# Reading the interface between a minibinder and phage protein Gp23

The target, Gp23 from Pantoea (possibly one domain of it): MSFGALLTDSQGVPFYIDGTRPLTLVNKVVYSVPSPGGLRSIDLYPNDGVMRFVFIQDNAGTTSNYCSWLQMDSNTWRLYMNYQTGTSVTVFIFGYANQPVPAWGVAIWDAQNNCILTNESKVLRDVTSLGDQSSDTNSGFRYTGTLAGSWAVAPFWSGLFTGVDNSTGQARPVSATFYLAAHFNGSQTFLRSGIGQGSVDGNVSNPSYSNSRCLLTCINVDKY

The starting 64-residue minibinder: MKIVRVENFPKDVKDEIKMTLEPLAGGKFRVRLEYPHSDKEAEDEVLDDIDELLDYMQEKFNGN

A model of the two together, with the target as the first chain:
């Protein structure tokens, strides 16, 4: 079983890694949103066909509608985000990587002379799925929940809003996309969706919400 | 996966631990620890998966 290169398009969860080489933390990106806040992107890793697994945490607030999400072009995977100035977002990126030899401990090499595991390796483990795909209110963009401690969530696409905006005297189609988010307040993590691109305006006609019913795939990040 | 080398760090003859690892069917591992410079008995364990192997390594080497 394997992830795709973009976790936000997958309903799958990596429950078992069939094979011998563990997935380990290859990068941890901590980004503080500068002034002015709002929509922006940063480069995360190349679009090179190498499989990566991504989990995201922010401090945007318990009930925040802010979030981040992944998008790519032919060259680069980018983190898009819409946070206020001063918000911190942390991106945990896992993959297959040679492990640095520890100063104290033990290291294990395979037949190809790859260092595959040490006592210091930050292995992806205990991946947790929350929610119920058969339940509209307990899945996708409608999921809300709280976990003790520090958690990150795979930033899956979780829903879509569409409608018609008549406020300017012309009927204009409008939409908003939803993505999963994990808001950490220092002691607890609040799981919900944010609004990535677009807006949900209360003055639209023919409103329609589509719930992806994705599960919330999360990890405790205290060890990373 | 074929494990060919297990090394203890830092290289200190007094505290040498000789770890041998053999992958088994079903994703399991047989681990043996020997203590060439002490009277400690050798250990021989079967571990169920990579996570247990990591836990075992951390217990034996971070708890020294």
């Amino acid at each position: 079983m394997s992830f795709g290169a973009l976790l936000t398009d997958s309903q799958g969860v990596p429950f078992y890694i069939d094979g011998t080489r563990p997935l380990t933390l290859v990068n941890k990106v901590v980004y503080s949103v500068p002034s002015p806040g709002g929509l922006r992107s940063i480069d995360l890793y190349p679009n090179d066909g190498v499989m990566r697994f991504v989990f995201i945490q922010d401090n945007a607030g318990t009930t925040s509608n802010y979030c981040s999400w992944l998008q790519m072009d032919s060259n680069t995977w980018r983190l898009y985000m819409n946070y206020q100035t001063g918000t911190s977002v942390t991106v945990f990126i896992f993959g297959y990587a040679n492990q640095p030899v520890p100063a104290w401990g033990v290291a294990i090499w395979d037949a190809q002379n790859n260092c595959i595991l040490t006592n210091e390796s930050k292995v992806l483990r205990d991946v947790t799925s929350l929610g119920d795909q058969s339940s509209d209110t307990n899945s996708g963009f409608r999921y809300t929940g709280t976990l003790a401690g520090s958690w990150a969530v795979a930033p899956f696409w979780s829903g879509l809003f569409t409608g018609v905006d008549n406020s300017t005297g012309q009927a204009r189609p409008v939409s908003a996309t939803f993505y999963l988010a994990a808001h950490f307040n220092g002691s607890q993590t609040f799981l919900r969706s944010g609004i990535g691109q677009g807006s949900v305006d209360g003055n639209v006609s023919n409103p329609s919400y589509s719930n992806s019913r994705c599960l919330l795939t999360c990890i405790n990040v205290d060890k990373y | 996966m074929k494990i060919v080398r297990v090394e203890n760090f830092p290289k200190d003859v007094k505290d040498e631990i000789k770890m041998t690892l053999e992958p088994l069917a079903g994703g399991k591992f047989r681990v043996r620890l020997e203590y060439p410079h002490s009277d400690k008995e050798a250990e021989d364990e079967v571990l169920d998966d990579i996570d247990e192997l990591l836990d075992y390594m951390q217990e034996k080497f971070n708890g020294n």

The site centres on a target strand, Val106 to Asp110, and the stretch from Ile116 to Arg125. The binder's first strand pairs with the target strand through backbone hydrogen bonds, while its helix lies against the second stretch.

Every structure and verdict here comes from computer prediction, with no laboratory measurement behind it. Each mutant is compared with the template, the best design so far. Replacements are always in the binder.

## The first strand, its loops and their partners

Q: What do p.Phe9Pro, just past the first strand, and p.Gln58Leu, in the helix, do together?

A: Predicted binding is reduced. Phe9 rests against target Val101, Pro102 and Trp109 and shares a backbone hydrogen bond with Gly105, while Gln58 only grazes target Asn119. The mutant has no reliable pose. Proline lacks both an aromatic ring and a backbone NH, which may matter, but either replacement could be responsible.

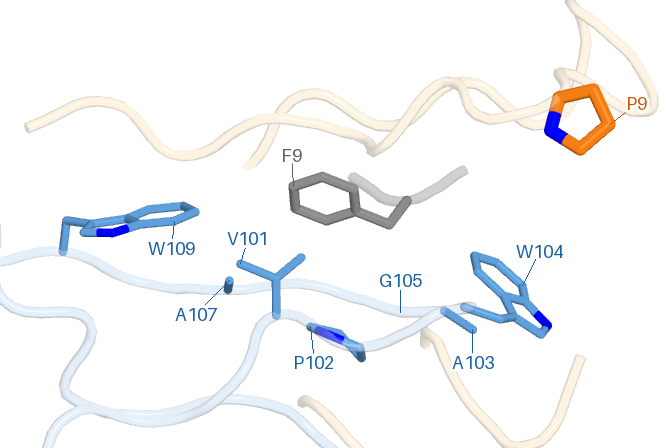
The p.Phe9Pro replacement, overlaid on the template's pose near target Val101, Pro102 and Trp109, with the old side chain gray, the new one orange and target residues blue. Each close-up shows one of several predicted models, with close polar atoms joined by dashes; some don't hold up in repeat predictions, and the text doesn't count them.

Q: How does p.Phe9Asn fare with p.Leu54Trp in the helix?

A: This pair reduces predicted binding, and the mutant cannot be placed with confidence. Asparagine is small and polar for Phe9's hydrophobic surroundings, and tryptophan may be too bulky where Leu54 meets target Val123.

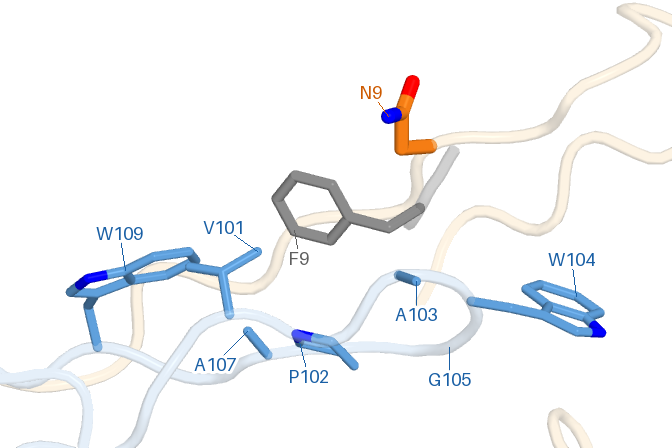
The p.Phe9Asn replacement on the template's pose, near target Val101, Pro102 and Trp109.

Q: What follows from p.Lys2Asp, near the N-terminus?

A: Predicted binding is improved, and this mutant becomes the template. Both residues make the same backbone hydrogen bond with target Ala111, so the contacts do not explain the gain. The charge reversal may contribute.

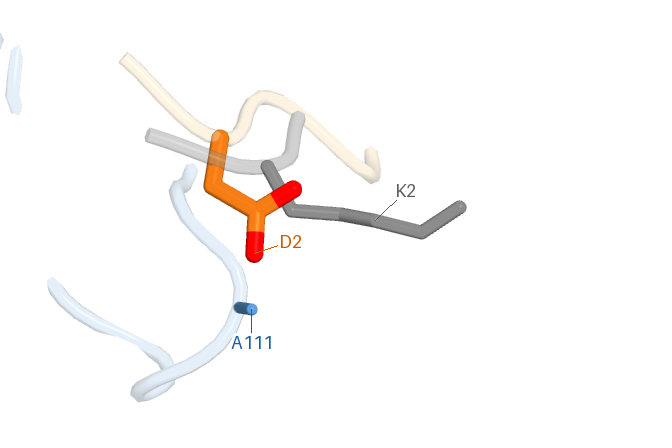
The p.Lys2Asp replacement beside target Ala111.

Q: What about p.Met1Gly with p.Glu16His, both in loops?

A: Predicted binding is reduced. Met1 lies against target Thr20 and Ile116, whereas glycine, with no side chain, only brushes its neighbours. His16 loses Glu16's faint touch on target Trp104. The binder shifts, and its Leu21, Ile50 and Asp51 lose contacts too.

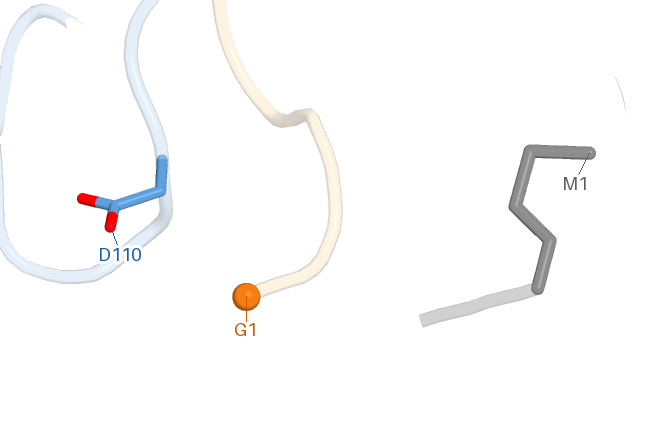
The p.Met1Gly replacement near target Asp110, with the template overlaid on the mutant's pose.

Q: How does the first strand take p.Glu7Phe?

A: Predicted binding is greatly reduced. Glu7 pairs its backbone with target Ala107 and leans on Trp109. Phenylalanine touches target Val101 and Trp109, but that backbone bond disappears. The binder moves, trading contacts at its first three residues for new ones at Val4 and Val6. Added hydrophobic contact apparently cannot make up for disturbed strand pairing.

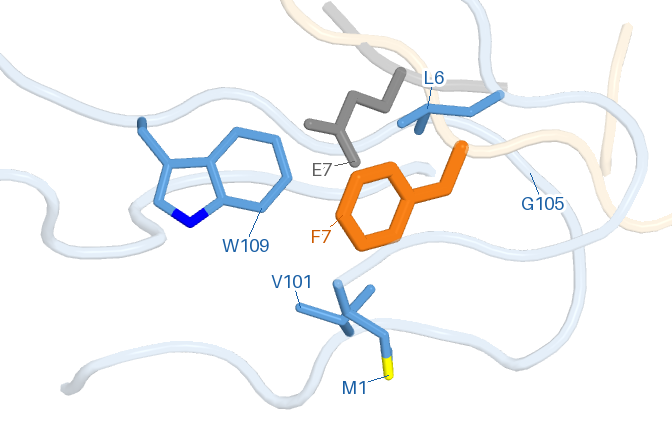
The p.Glu7Phe replacement near target Val101 and Trp109, with the template overlaid on the mutant's pose.

Q: And p.Phe9Leu with p.Met19Ala, in the second strand?

A: The pair sharply reduces predicted binding, leaving no dependable pose. Both side chains shrink, probably thinning the hydrophobic cover that Phe9 gives target Val101 and Trp109 and that Met19 gives Val106.

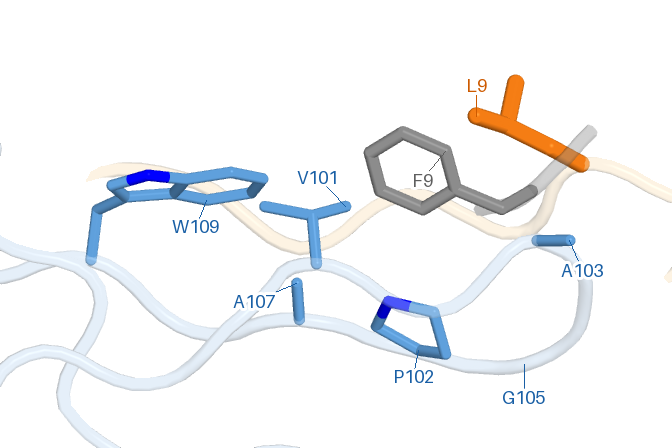
The p.Phe9Leu replacement near target Val101, Pro102 and Trp109.

## The helix face and the strands beside it

Q: What comes of p.Ile50Ala and p.Gln58Asn, both in the helix?

A: Predicted binding is reduced. In the template, Ile50 touches target Leu117 and Gln58 touches Asn119. Neither shorter side chain keeps a steady contact. The binder shifts, bringing its Leu54 onto target Leu117 and Arg125 but giving up N-terminal contacts.

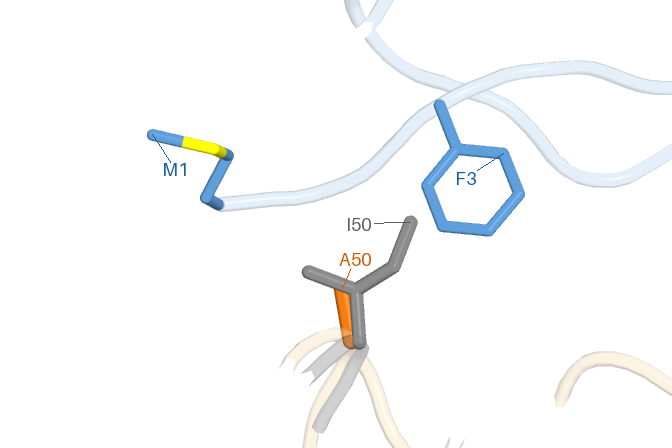
The p.Ile50Ala replacement near target Met1 and Phe3, with the template overlaid on the mutant's pose.

Q: Back at the N-terminus, what does p.Asp2His do?

A: It reduces predicted binding, although the backbone bond to target Ala111 remains. Aspartate outperforms both lysine and histidine, which suggests a preference for a short or acidic side chain that the contacts do not account for.

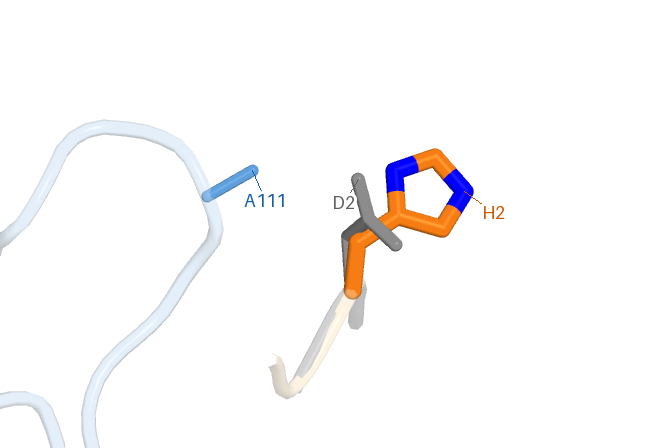
The p.Asp2His replacement beside target Ala111.

Q: How does a mutant with p.Ile3Leu, before the first strand, and p.Leu21Trp, in the second, behave?

A: Predicted binding is heavily reduced, and no trustworthy pose emerges. Ile3 and Leu21 both sit against target Ile108. Changing one's branching while enlarging the other may spoil a close fit.

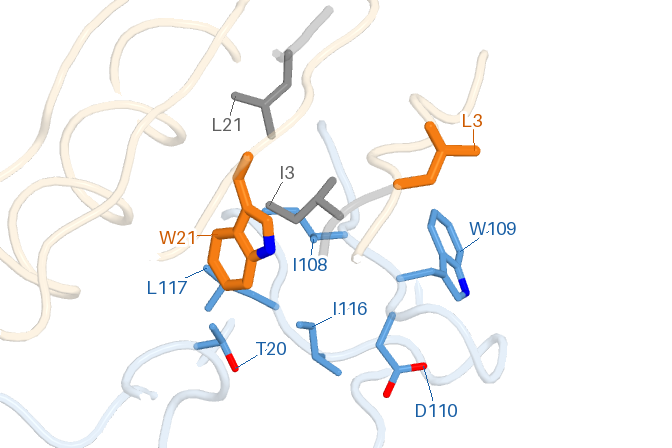
The p.Ile3Leu and p.Leu21Trp replacements around target Ile108, Ile116 and Leu117.

Q: What happens with p.Pro10Phe in a loop and p.Asp51Thr in the helix?

A: Predicted binding is greatly reduced. The binder shifts, and Phe10 only skims target Trp104, on which Pro10 rests. Thr51 keeps Asp51's contact with target Arg125 and removes a negative charge near Asp126. Losing proline's rigid ring is a plausible cause, though this pair cannot establish it.

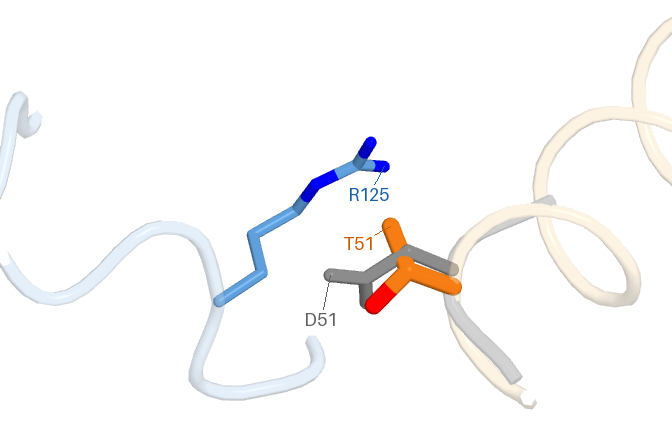
The p.Asp51Thr replacement beside target Arg125, with the template overlaid on the mutant's pose.

Q: What is the effect of p.Arg5Phe, in the first strand, with p.Phe9Tyr?

A: Predicted binding is strongly reduced, with no reliable pose. Arg5 pairs with and lies along target Trp109 and hydrogen-bonds to Asn113. Phenylalanine has no polar side-chain group for such a bond, while Tyr9 brings a hydroxyl to a hydrophobic patch. Either could be costly.

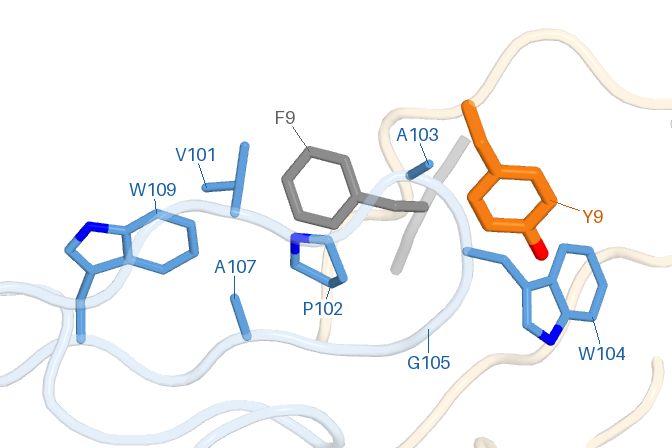
The p.Phe9Tyr replacement on the template's pose, near target Val101, Pro102 and Trp109.

Q: What does p.Leu53Val do in the helix?

A: It reduces predicted binding. Leu53 reaches target Leu117, whereas valine merely grazes Ile108. Valine is shorter and less comfortable in helices, so both reach and helix stability may suffer.

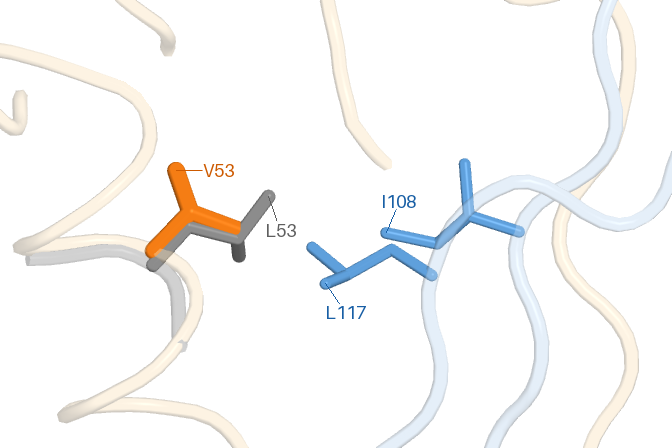
The p.Leu53Val replacement near target Ile108 and Leu117.

Q: How does p.Glu7Arg fare in the first strand?

A: Predicted binding is greatly reduced. No confident placement survives to show Glu7's contacts with target Ala107 and Trp109. Since an aromatic and a basic residue both do badly, glutamate's charge or shape seems to matter, though the contacts do not say which.

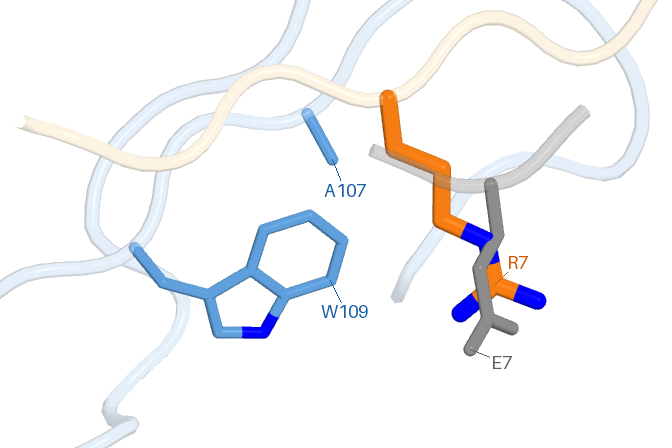
The p.Glu7Arg replacement near target Ala107 and Trp109.

## Along the helix and around its edges

Q: What results from p.Asn8Thr, in the first strand, with p.Asp51Phe?

A: Predicted binding is greatly improved, and this mutant becomes the template. Thr8, whose branched side chain suits a strand, settles against target Val106, which Asn8 only brushes. Phe51 keeps the contact with target Arg125, adds Tyr16 and Val123, and removes the like charge near Asp126. Both replacements may contribute.

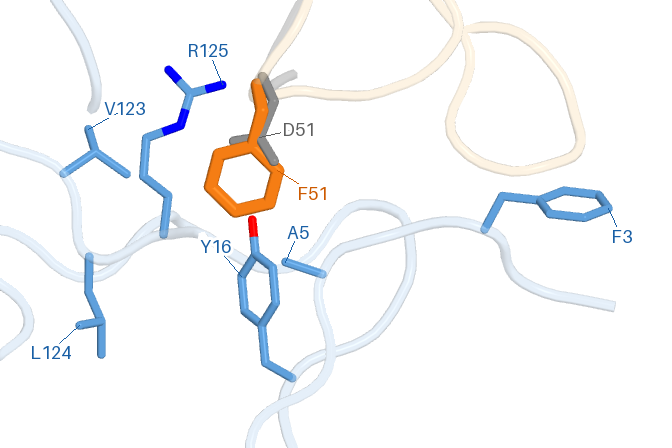
The p.Asp51Phe replacement among target Tyr16, Val123 and Arg125.

Q: What about p.Phe61Tyr, at the helix's C-terminal end?

A: Predicted binding is reduced. Both rings touch target Gly105, Val106 and Asn119, and the backbone bond to Trp104 persists. Binder Gln58 gains a hydrogen bond to the Asn119 backbone, but Thr8 leaves Val106. The added hydroxyl may fit poorly here.

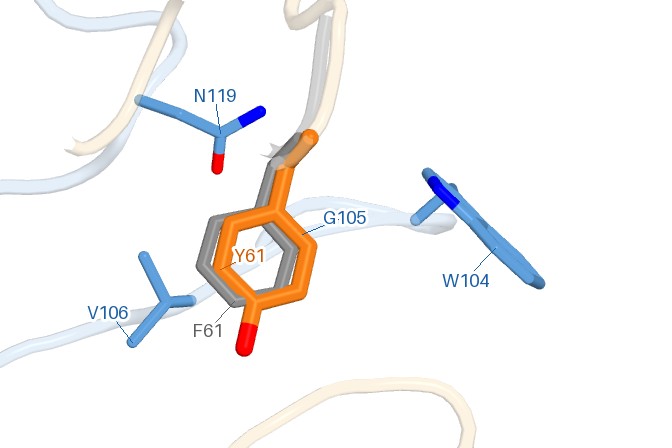
The p.Phe61Tyr replacement beside target Trp104, Gly105, Val106 and Asn119.

Q: And p.Phe61Met?

A: This replacement sharply reduces predicted binding. Methionine keeps the same target partners, and binder Gln58 again gains its hydrogen bond, so the contacts alone offer no explanation. With tyrosine costing less, a flat, rigid ring appears valuable.

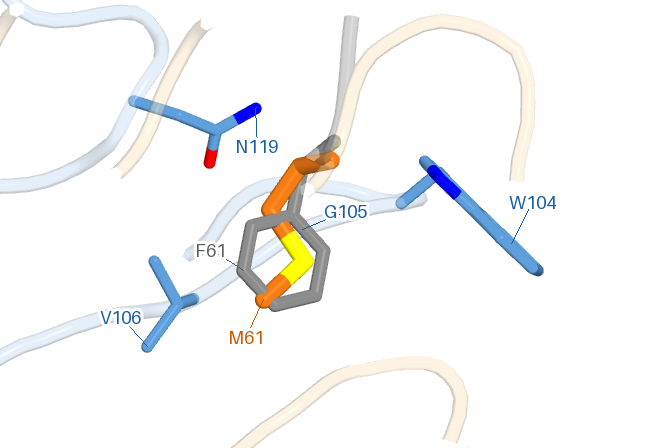
The p.Phe61Met replacement beside target Trp104, Gly105, Val106 and Asn119.

Q: What does p.Pro23Glu do in the second strand?

A: Predicted binding is essentially unchanged, and the template stays. Neither residue steadily touches the target. Binder Met1 loses its contacts with target Gly19, and Phe51 its contact with Tyr16, so these may be dispensable.

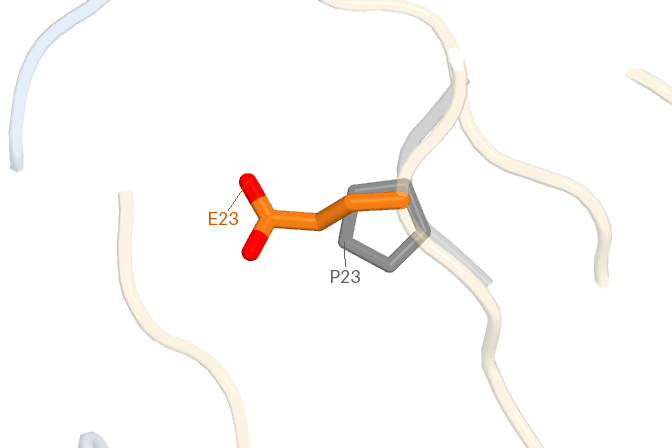
The p.Pro23Glu replacement, with no target residue close enough to be drawn.

Q: How does the helix take p.Phe51Ile?

A: Predicted binding is reduced. Isoleucine keeps target Arg125 but loses Tyr16 and Val123, and a new bond from binder Gln58 to Asn119 does not compensate. Being hydrophobic seems insufficient here: phenylalanine's broad ring probably spans more of the surface.

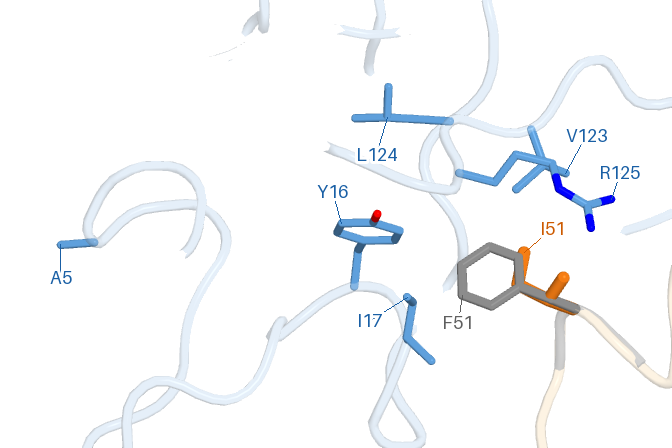
The p.Phe51Ile replacement near target Tyr16, Val123 and Arg125.

## What this target wants from a binder

The best design carries p.Lys2Asp, p.Asn8Thr and p.Asp51Phe. Its interface is confidently modelled, and its predicted binding is greatly improved over the start.

Its sequence: MDIVRVETFPKDVKDEIKMTLEPLAGGKFRVRLEYPHSDKEAEDEVLDDIFELLDYMQEKFNGN

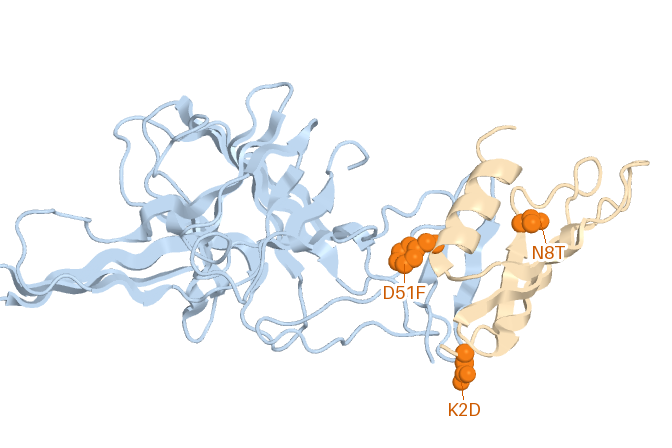
The whole final complex, with the target pale blue, the binder pale orange and the side chains that differ from the start as orange spheres.

The predictions favor intact backbone pairing from binder residues 2 to 9 along target Ala111 to Gly105, with aspartate at 2 and glutamate at 7. They also support Arg5, Thr8, Phe9 and Pro10, though these are only tested in pairs.

On the helix, they favor phenylalanine at 51, against target Val123 and Arg125, and at 61, against Gly105, Val106 and Asn119, with leucine at 53 reaching Leu117. Binder Ile3, Met19, Leu21, Ile50 and Leu54 add hydrophobic packing. Met57 spans target Val106, Ile108 and Leu117, and Asp55 forms a salt bridge with Arg125, but neither is varied.

The predictions argue against shortening these hydrophobic side chains, swapping them for tryptophan, replacing the phenylalanines even with close relatives, and putting an aromatic or basic residue at position 7.